Interviewer: What is the target?

Designer: It is an addiction module component from Oxalobacteraceae, possibly just one domain of it. The site is mostly helical: a region rich in acidic residues, then a short strand, then a helix with a hydrophobic face and arginines near its end.

Interviewer: The target sequence is: MNSRLQKQATALAALSIEDRSRLERLAALVDMAPEDLWPEVWQYGFDDVEDSIQAELDGIEDIKAGRTIPHEQVMEQALQILEAHVENRRKAG

The starting minibinder, 92 residues long, is: PETMEELLESEEGEELAEEVADYFSEEDVERFADPIDTLDDLDPEEIAKATRQFLRNRKAAERLGLSRDYTPANTPEDLLGAIILLERALRR

Predicted structure:
């Protein structure tokens, strides 16, 4: 048992009632046990994990509504974003 | 991690790269390599977060039966983070 896992478990046990409730609500949104979600929350924080869960739920809703696009199209969109980012850094620098 | 190198050498980075590799071909990575090579200030925390969101979405899509030829419409920024992480991992 390494000390990182022990620190992680200790922090879980020490959560306030409010934080434990928040963990339980987030885990329920993605059908996970709170104990399975906790490593991510411990490492990244509640706000980051909540953002990630919301992105997952939005994606699920897109799929159910048929709002999907070909993989190649997403690749092109991502490349356009990257190229715009490169251009902006060039101008800023 | 403070740098992409620290991220990629970590257990987290190695696991992320391994999982992401299943979703991209060698040709996919090559398309992005030149633009990625021009970046000199990648934020490893943001890249790891985007990669985790990418994987979470793709696993959810698979559970719902979506073909890998398609993706939810709202994922291009997360995909970009994931392919940057993979490209840098393969470069090592």
């Amino acid at each position: 048992m390494n000390s990182r896992l022990q620190k992680q478990a200790t922090a879980l046990a020490a959560l306030s009632i409010e934080d434990r409730s928040r963990l339980e609500r987030l885990a329920a949104l993605v059908d996970m046990a709170p104990e399975d979600l906790w490593p991510e929350v411990w490492q990244y924080g509640f706000d980051d994990v909540e953002d990630s869960i919301q992105a997952e739920l939005d994606g699920i809703e897109d799929i159910k509504a048929g709002r999907t696009i070909p993989h190649e199209q997403v690749m092109e969109q991502a490349l356009q974003i990257l190229e715009a980012h490169v251009e902006n850094r060039r101008k800023a620098g | 991690p403070e740098t992409m190198e620290e991220l990629l050498e970590s257990e987290e980075g190695e696991e992320l790269a391994e999982e992401v590799a299943d979703y991209f071909s060698e040709e996919d990575v090559e398309r992005f390599a030149d633009p990625i090579d021009t970046l000199d200030d990648l934020d490893p925390e943001e890249i790891a977060k985007a990669t985790r969101q990418f994987l979470r979405n793709r696993k959810a899509a698979e559970r719902l039966g979506l073909s890998r030829d398609y993706t939810p419409a709202n994922t291009p920024e997360d995909l970009l983070g994931a392919i940057i992480l993979l490209e840098r991992a393969l470069r090592r």

How are its mutants compared?

Designer: Each carries one or two swaps in the binder and is judged against the incumbent, the best design so far. All structures and changes in binding are computed, not measured.

Interviewer: What happens with F32E and Y70F?

Designer: Predicted binding is far weaker. In the starting design, binder F32 in helix 3 rests against target M75, A78 and L79, while Y70 on the binder's strand meets target P70. The mutant cannot be placed reliably, so its contacts are unknown. A charge facing that hydrophobic patch is the likelier problem, though the swaps come together.

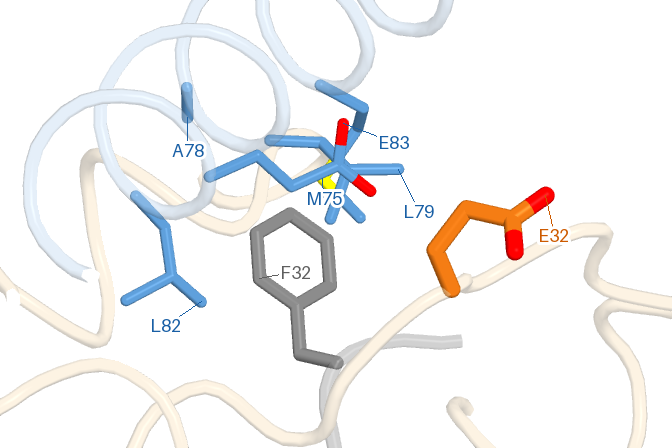
F32E overlaid on the earlier design's pose near target M75, A78 and L79, with the old side chain gray, the new one orange and target residues blue. In every panel, a dashed line is a polar contact in that particular model; the description keeps to bonds found in a majority of the models.

Interviewer: What about D41W with R56L?

Designer: This mutant underperforms in silico. In a binder loop, W41 lies against target R89 but lacks the aspartate's salt bridge to it. In helix 4, R56 forms salt bridges with target E40 and E56 and a hydrogen bond with S52, whereas leucine only touches S52. Binder K49 also loses its bridge to target D51. Lost charge pairing plausibly explains the decline.

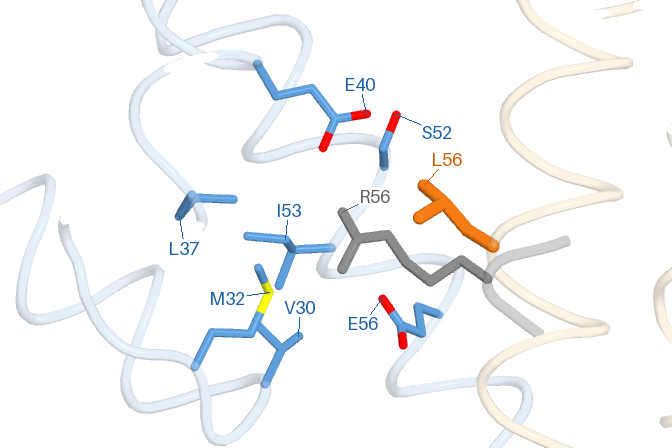
R56L beside target E40, S52 and E56.

Interviewer: And L39I alone?

Designer: It is predicted to be neutral. The loop leucine contacts target L82, and isoleucine reaches H85 and V86 as well. Both are hydrophobic and similar in size, and the wider reach brings no evident benefit.

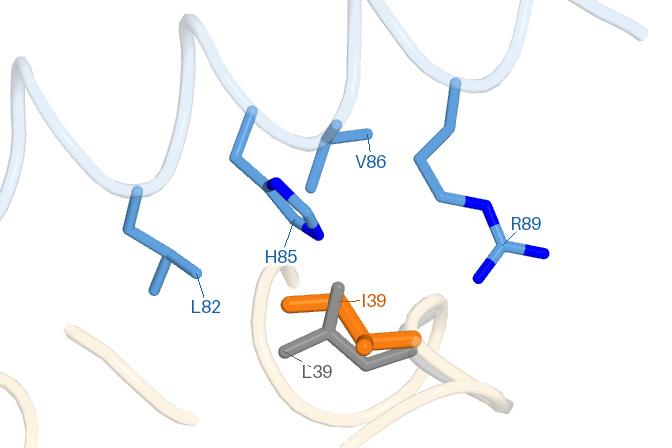
L39I near target L82, H85 and V86.

Interviewer: How do T38D and L64I fare?

Designer: Predicted binding hardly changes. T38 in helix 3 only grazes target V86, while aspartate sits against it and forms a salt bridge with target R90. In helix 4, I64 keeps the leucine's contacts with target I60 and I63. The contacts don't explain why the added bridge yields no net gain.

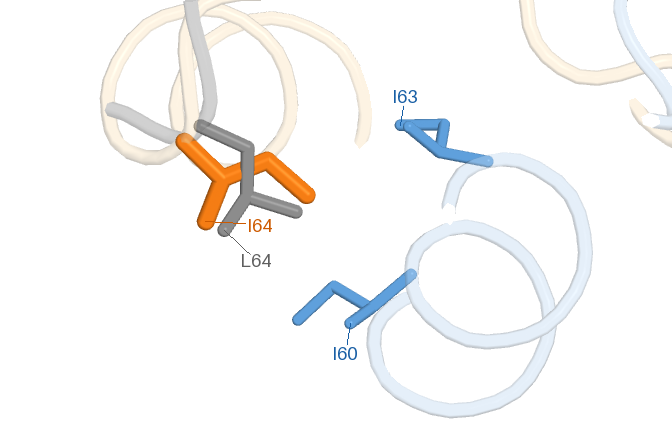
L64I with target I60 and I63.

Interviewer: What do L64S and L80F do?

Designer: They make binding less likely, by the model. Small, polar S64 keeps target I63 but loses I60. In helix 5, F80 keeps target L82 but loses I81, which binder E77 also leaves. Either swap could cost hydrophobic coverage.

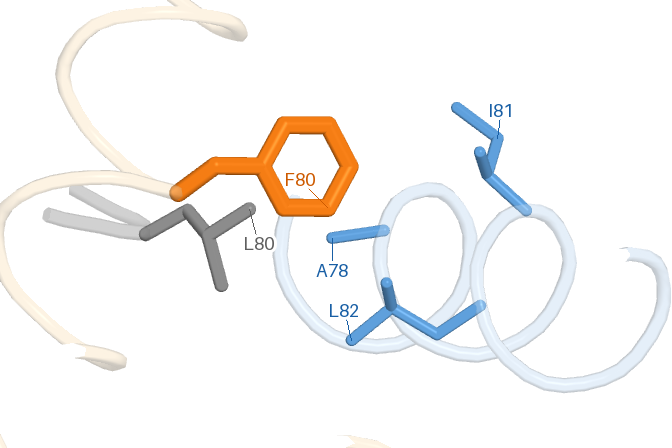
L80F next to target A78, I81 and L82.

Interviewer: What about T38E with Q53R?

Designer: Predicted binding is stronger, and this mutant becomes the incumbent. Where threonine skimmed target V86, E38 settles against it and pairs with target R90. In helix 4, R53 retains the glutamine's contact with target S52 and extends to A55. Both charges seem suited to their surroundings, but aspartate made the same R90 bridge without a gain, so the bridge alone cannot take the credit.

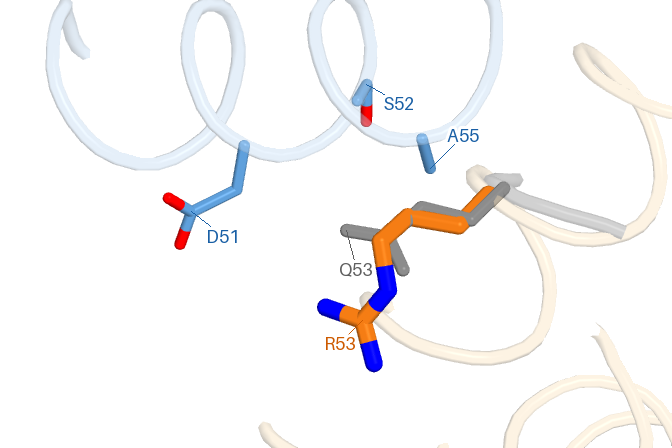
Q53R near target D51, S52 and A55.

Interviewer: From there, what do E38D and R56T give?

Designer: The pair is predicted to be strongly deleterious. D38 preserves the contacts with target V86 and R90. T56 still touches target E56, but gives up the arginine's salt bridges to E40 and E56 and its contact with S52 and I53. That points to binder position 56, as the earlier leucine mutant does, although shortening E38 may contribute.

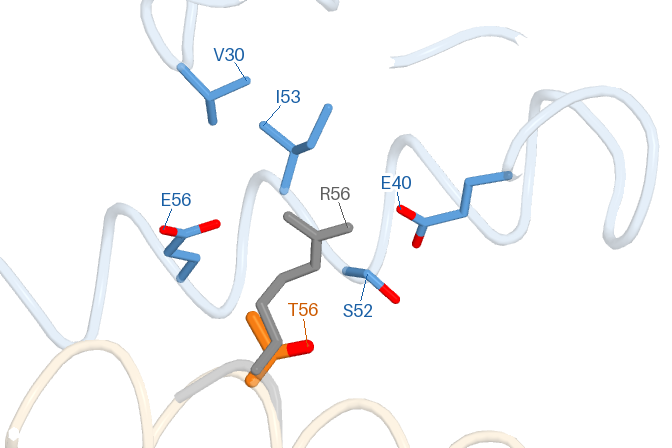
R56T among target E40, S52, I53 and E56.

Interviewer: And L39V with D69H?

Designer: The mutant ties with the incumbent in silico, so neither swap is kept. Valine trades target L82 and V86 for H85. Binder loop residue 69 hydrogen-bonds to target H71 backbone to backbone, which histidine does just as aspartate did.

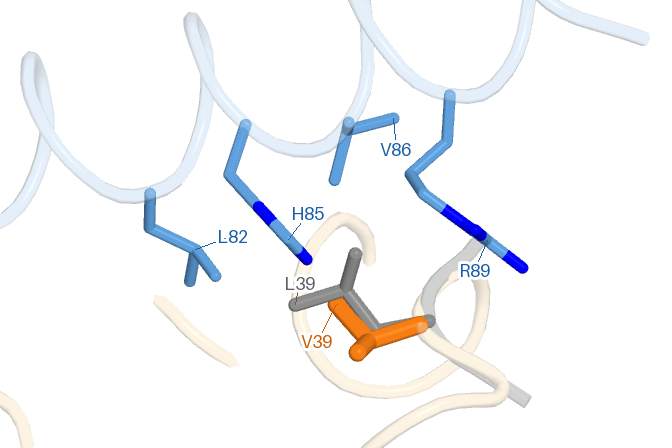
L39V beside target L82, H85 and V86.

Interviewer: What is the effect of Y70F and T75S?

Designer: They leave predicted binding about the same. Without the hydroxyl, binder residue 70 still meets target P70, though no longer I69. Residue 75 in helix 5 merely brushes target V74 either way. Tolerance of Y70F here suggests that F32E drives the large loss when those two are paired.

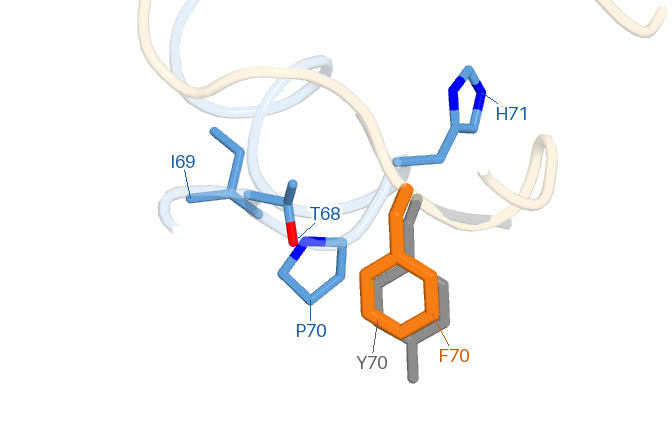
Y70F alongside target I69, P70 and H71.

Interviewer: How about K49M and R52K?

Designer: Predicted binding weakens. Both sit in helix 4. M49 stays against target D48 and adds Y44, but carries no charge. R52 lay against target Y44 and formed a salt bridge with D48, whereas lysine scarcely reaches Y44 or E40. The acidic surface probably misses its positive partners, though the two effects cannot be separated.

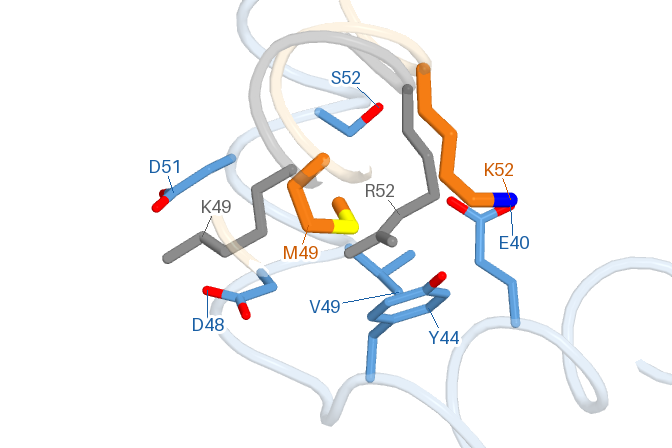
K49M and R52K near target E40, Y44 and D48.

Interviewer: What comes of D28S with F32R?

Designer: This mutant is much less likely to bind, by the model, and has no trustworthy bound arrangement. In the incumbent's helix 3, D28 hydrogen-bonds to target H71 and touches M75, while F32 covers target M75, A78 and L79. Either charge at position 32 now accompanies a large loss, suggesting that this patch needs a nonpolar partner. D28S may add to the damage.

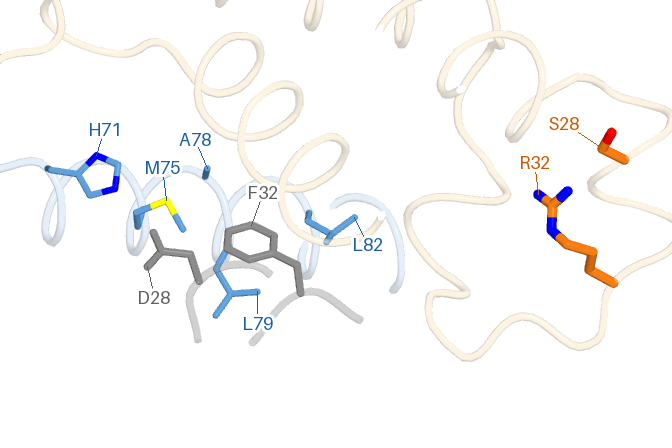
F32R and D28S overlaid on the earlier design's pose, with target H71, M75, A78 and L79.

Interviewer: And L39N with K49Y?

Designer: Together they are predicted to be deleterious. Polar N39 holds target L82 but lets go of V86. Y49 touches target D48 as lysine did, without the complementary charge, and binder R52 loses its bridge to that aspartate. Poorer hydrophobic contact and poorer charge matching are both plausible causes.

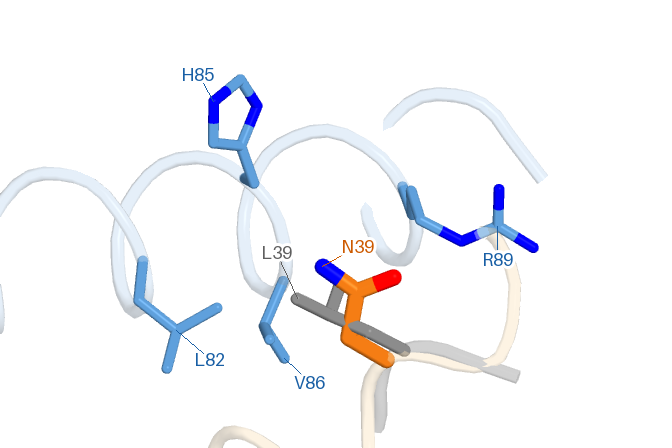
L39N with target L82, H85 and V86.

Interviewer: What does R63K do by itself?

Designer: It makes little difference in silico. The helix 4 arginine forms a salt bridge with target E56, while lysine finds no lasting partner. That bridge appears dispensable, perhaps because binder R56 already pairs with the same glutamate.

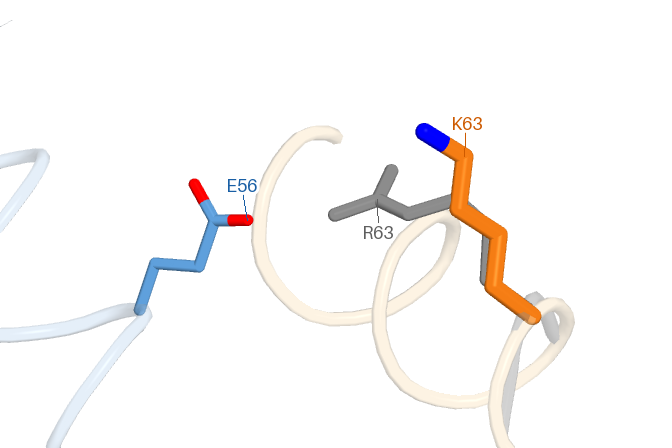
R63K and target E56.

Interviewer: What about R53K with N57I?

Designer: This mutant outperforms the incumbent in silico and replaces it. K53 keeps target S52, leaves A55 and gains a salt bridge with D51. One turn along helix 4, isoleucine replaces the asparagine's hydrogen bond to the target A55 backbone with nonpolar contact against that alanine. The swaps may divide the work, one matching a charge and the other covering a methyl group, but neither is isolated.

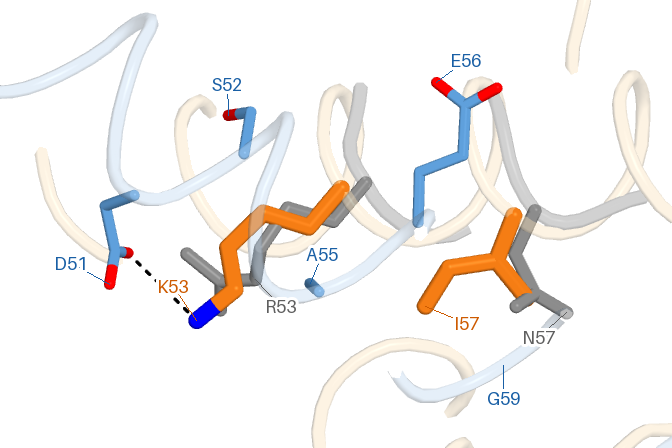
R53K and N57I beside target D51, S52 and A55.

Interviewer: How do P35Y and L66Y fare?

Designer: Binding is predicted to be weaker. P35 in helix 3 touches target L82; tyrosine adds L79, E83 and V86, with a hydrogen bond to E83. In a binder loop, Y66 keeps target I63 but loses T68. Other contacts also go, including binder D28's hydrogen bond to target H71. The bulky rings may disturb the wider fit despite the local gains.

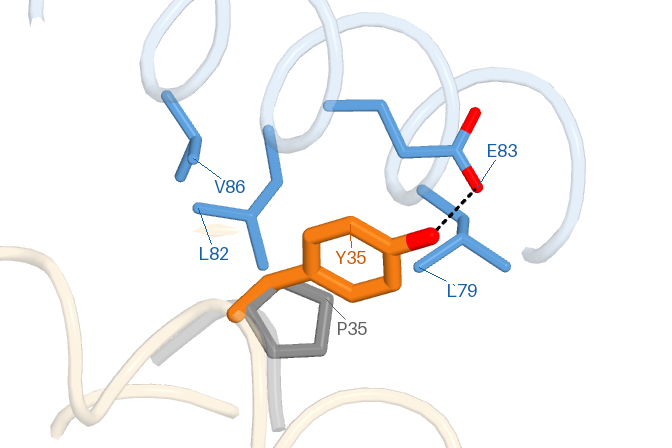
P35Y near target L79, L82, E83 and V86.

Interviewer: And T71Y alone?

Designer: It is predicted to be beneficial, and is carried forward. This strand residue keeps its backbone hydrogen bond with target I69 and its contact with V74. Tyrosine additionally lies against target H71 and hydrogen-bonds to it, which probably accounts for the gain in this setting.

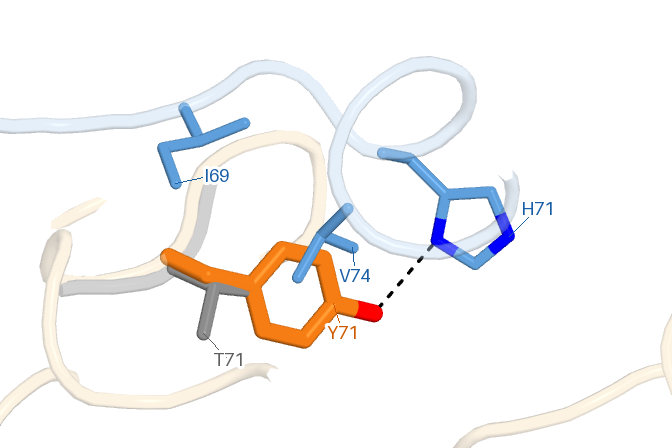
T71Y with target I69, H71 and V74.

Interviewer: What does D69H do without a partner swap?

Designer: Predicted binding is essentially unchanged. The main-chain hydrogen bond to target H71 persists, again suggesting that the backbone matters more than the side chain at binder position 69.

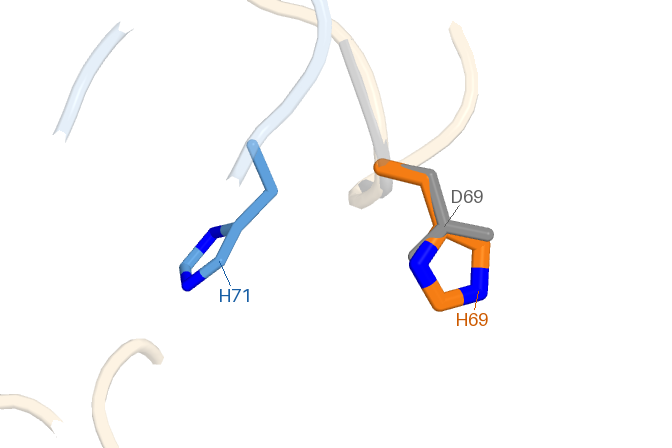
D69H next to target H71.

Interviewer: What about D41A?

Designer: The mutant is about as likely to bind as the incumbent, by the model. Alanine loses the salt bridge to target R89 and makes no stable contact. Neighbouring binder D40, which also pairs with R89, now lies against it and may compensate. This also makes R56L the likelier culprit in its pairing with D41W.

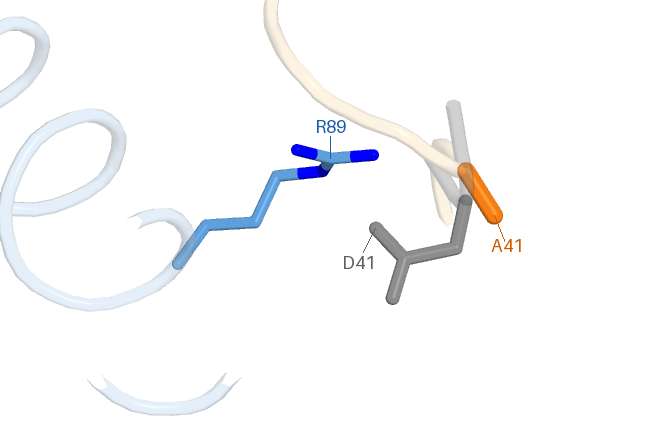
D41A and target R89.

Interviewer: And K53R with Y71A?

Designer: The combination is predicted to be neutral, so the incumbent stays. A71 keeps the backbone bond with target I69 but loses the tyrosine's contacts with H71 and V74. R53 retains target D51 and S52 and adds A55, while binder T75 moves against target V74. These gains may offset the missing ring, so tyrosine looks helpful without being essential.

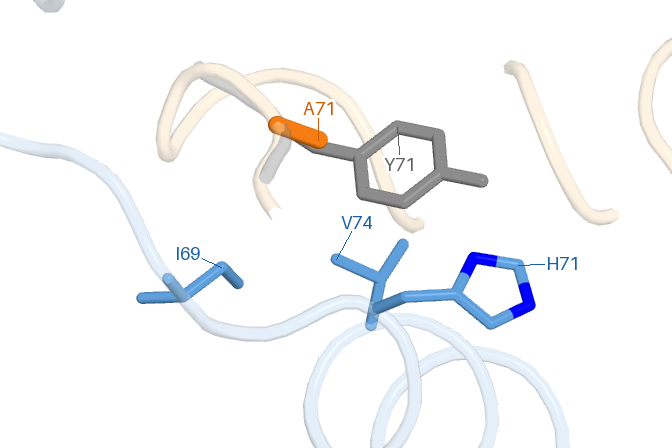
Y71A near target I69, H71 and V74.

Interviewer: Which design is best overall?

Designer: It is the one carrying T38E, Q53K, N57I and T71Y. Its predicted binding is far stronger than the starting design's, and its interface is modelled with confidence.

Its sequence is: PETMEELLESEEGEELAEEVADYFSEEDVERFADPIDELDDLDPEEIAKATRKFLRIRKAAERLGLSRDYYPANTPEDLLGAIILLERALRR

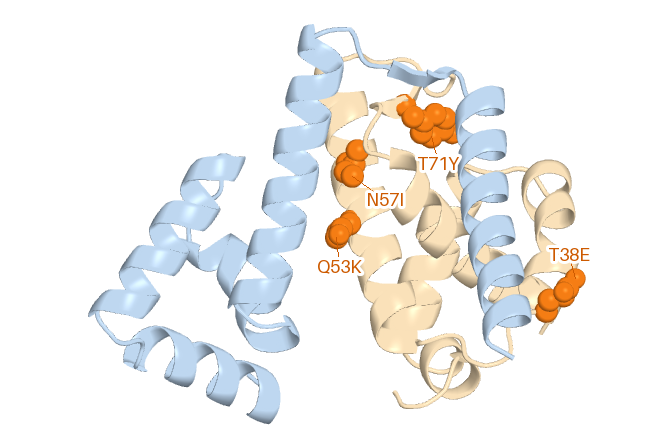
The whole final complex, with the target pale blue, the binder pale orange and side chains that differ from the start as orange spheres.

Interviewer: What does this target want from a binder?

Designer: The predictions favor a binder that matches each region's chemistry. Along the target's hydrophobic helix face, from M75 to V86, they favor nonpolar side chains, especially binder F32, supported by L79, L80 and an aliphatic residue at 39. Binder acids at 38 and 40 meet target R90 and R89.

Facing the target's acidic E40, D48, D51 and E56, they favor long, positive side chains on binder helix 4: arginine at 56 and 52, lysine at 49, and lysine or arginine at 53. Nearby, hydrophobic binder I57 and L64 cover target A55, I60 and I63. Between these regions, the backbone of binder residues 69, 71 and 73 pairs with target H71, I69 and R67, and tyrosine at binder 71 adds useful contact.

The main things to avoid, judging from paired swaps, are a charge at binder 32 and a short or uncharged residue at 56. The predictions also lean against stripping charge from 49, putting small polar residues at 39 or 64, and placing bulky rings at both 35 and 66.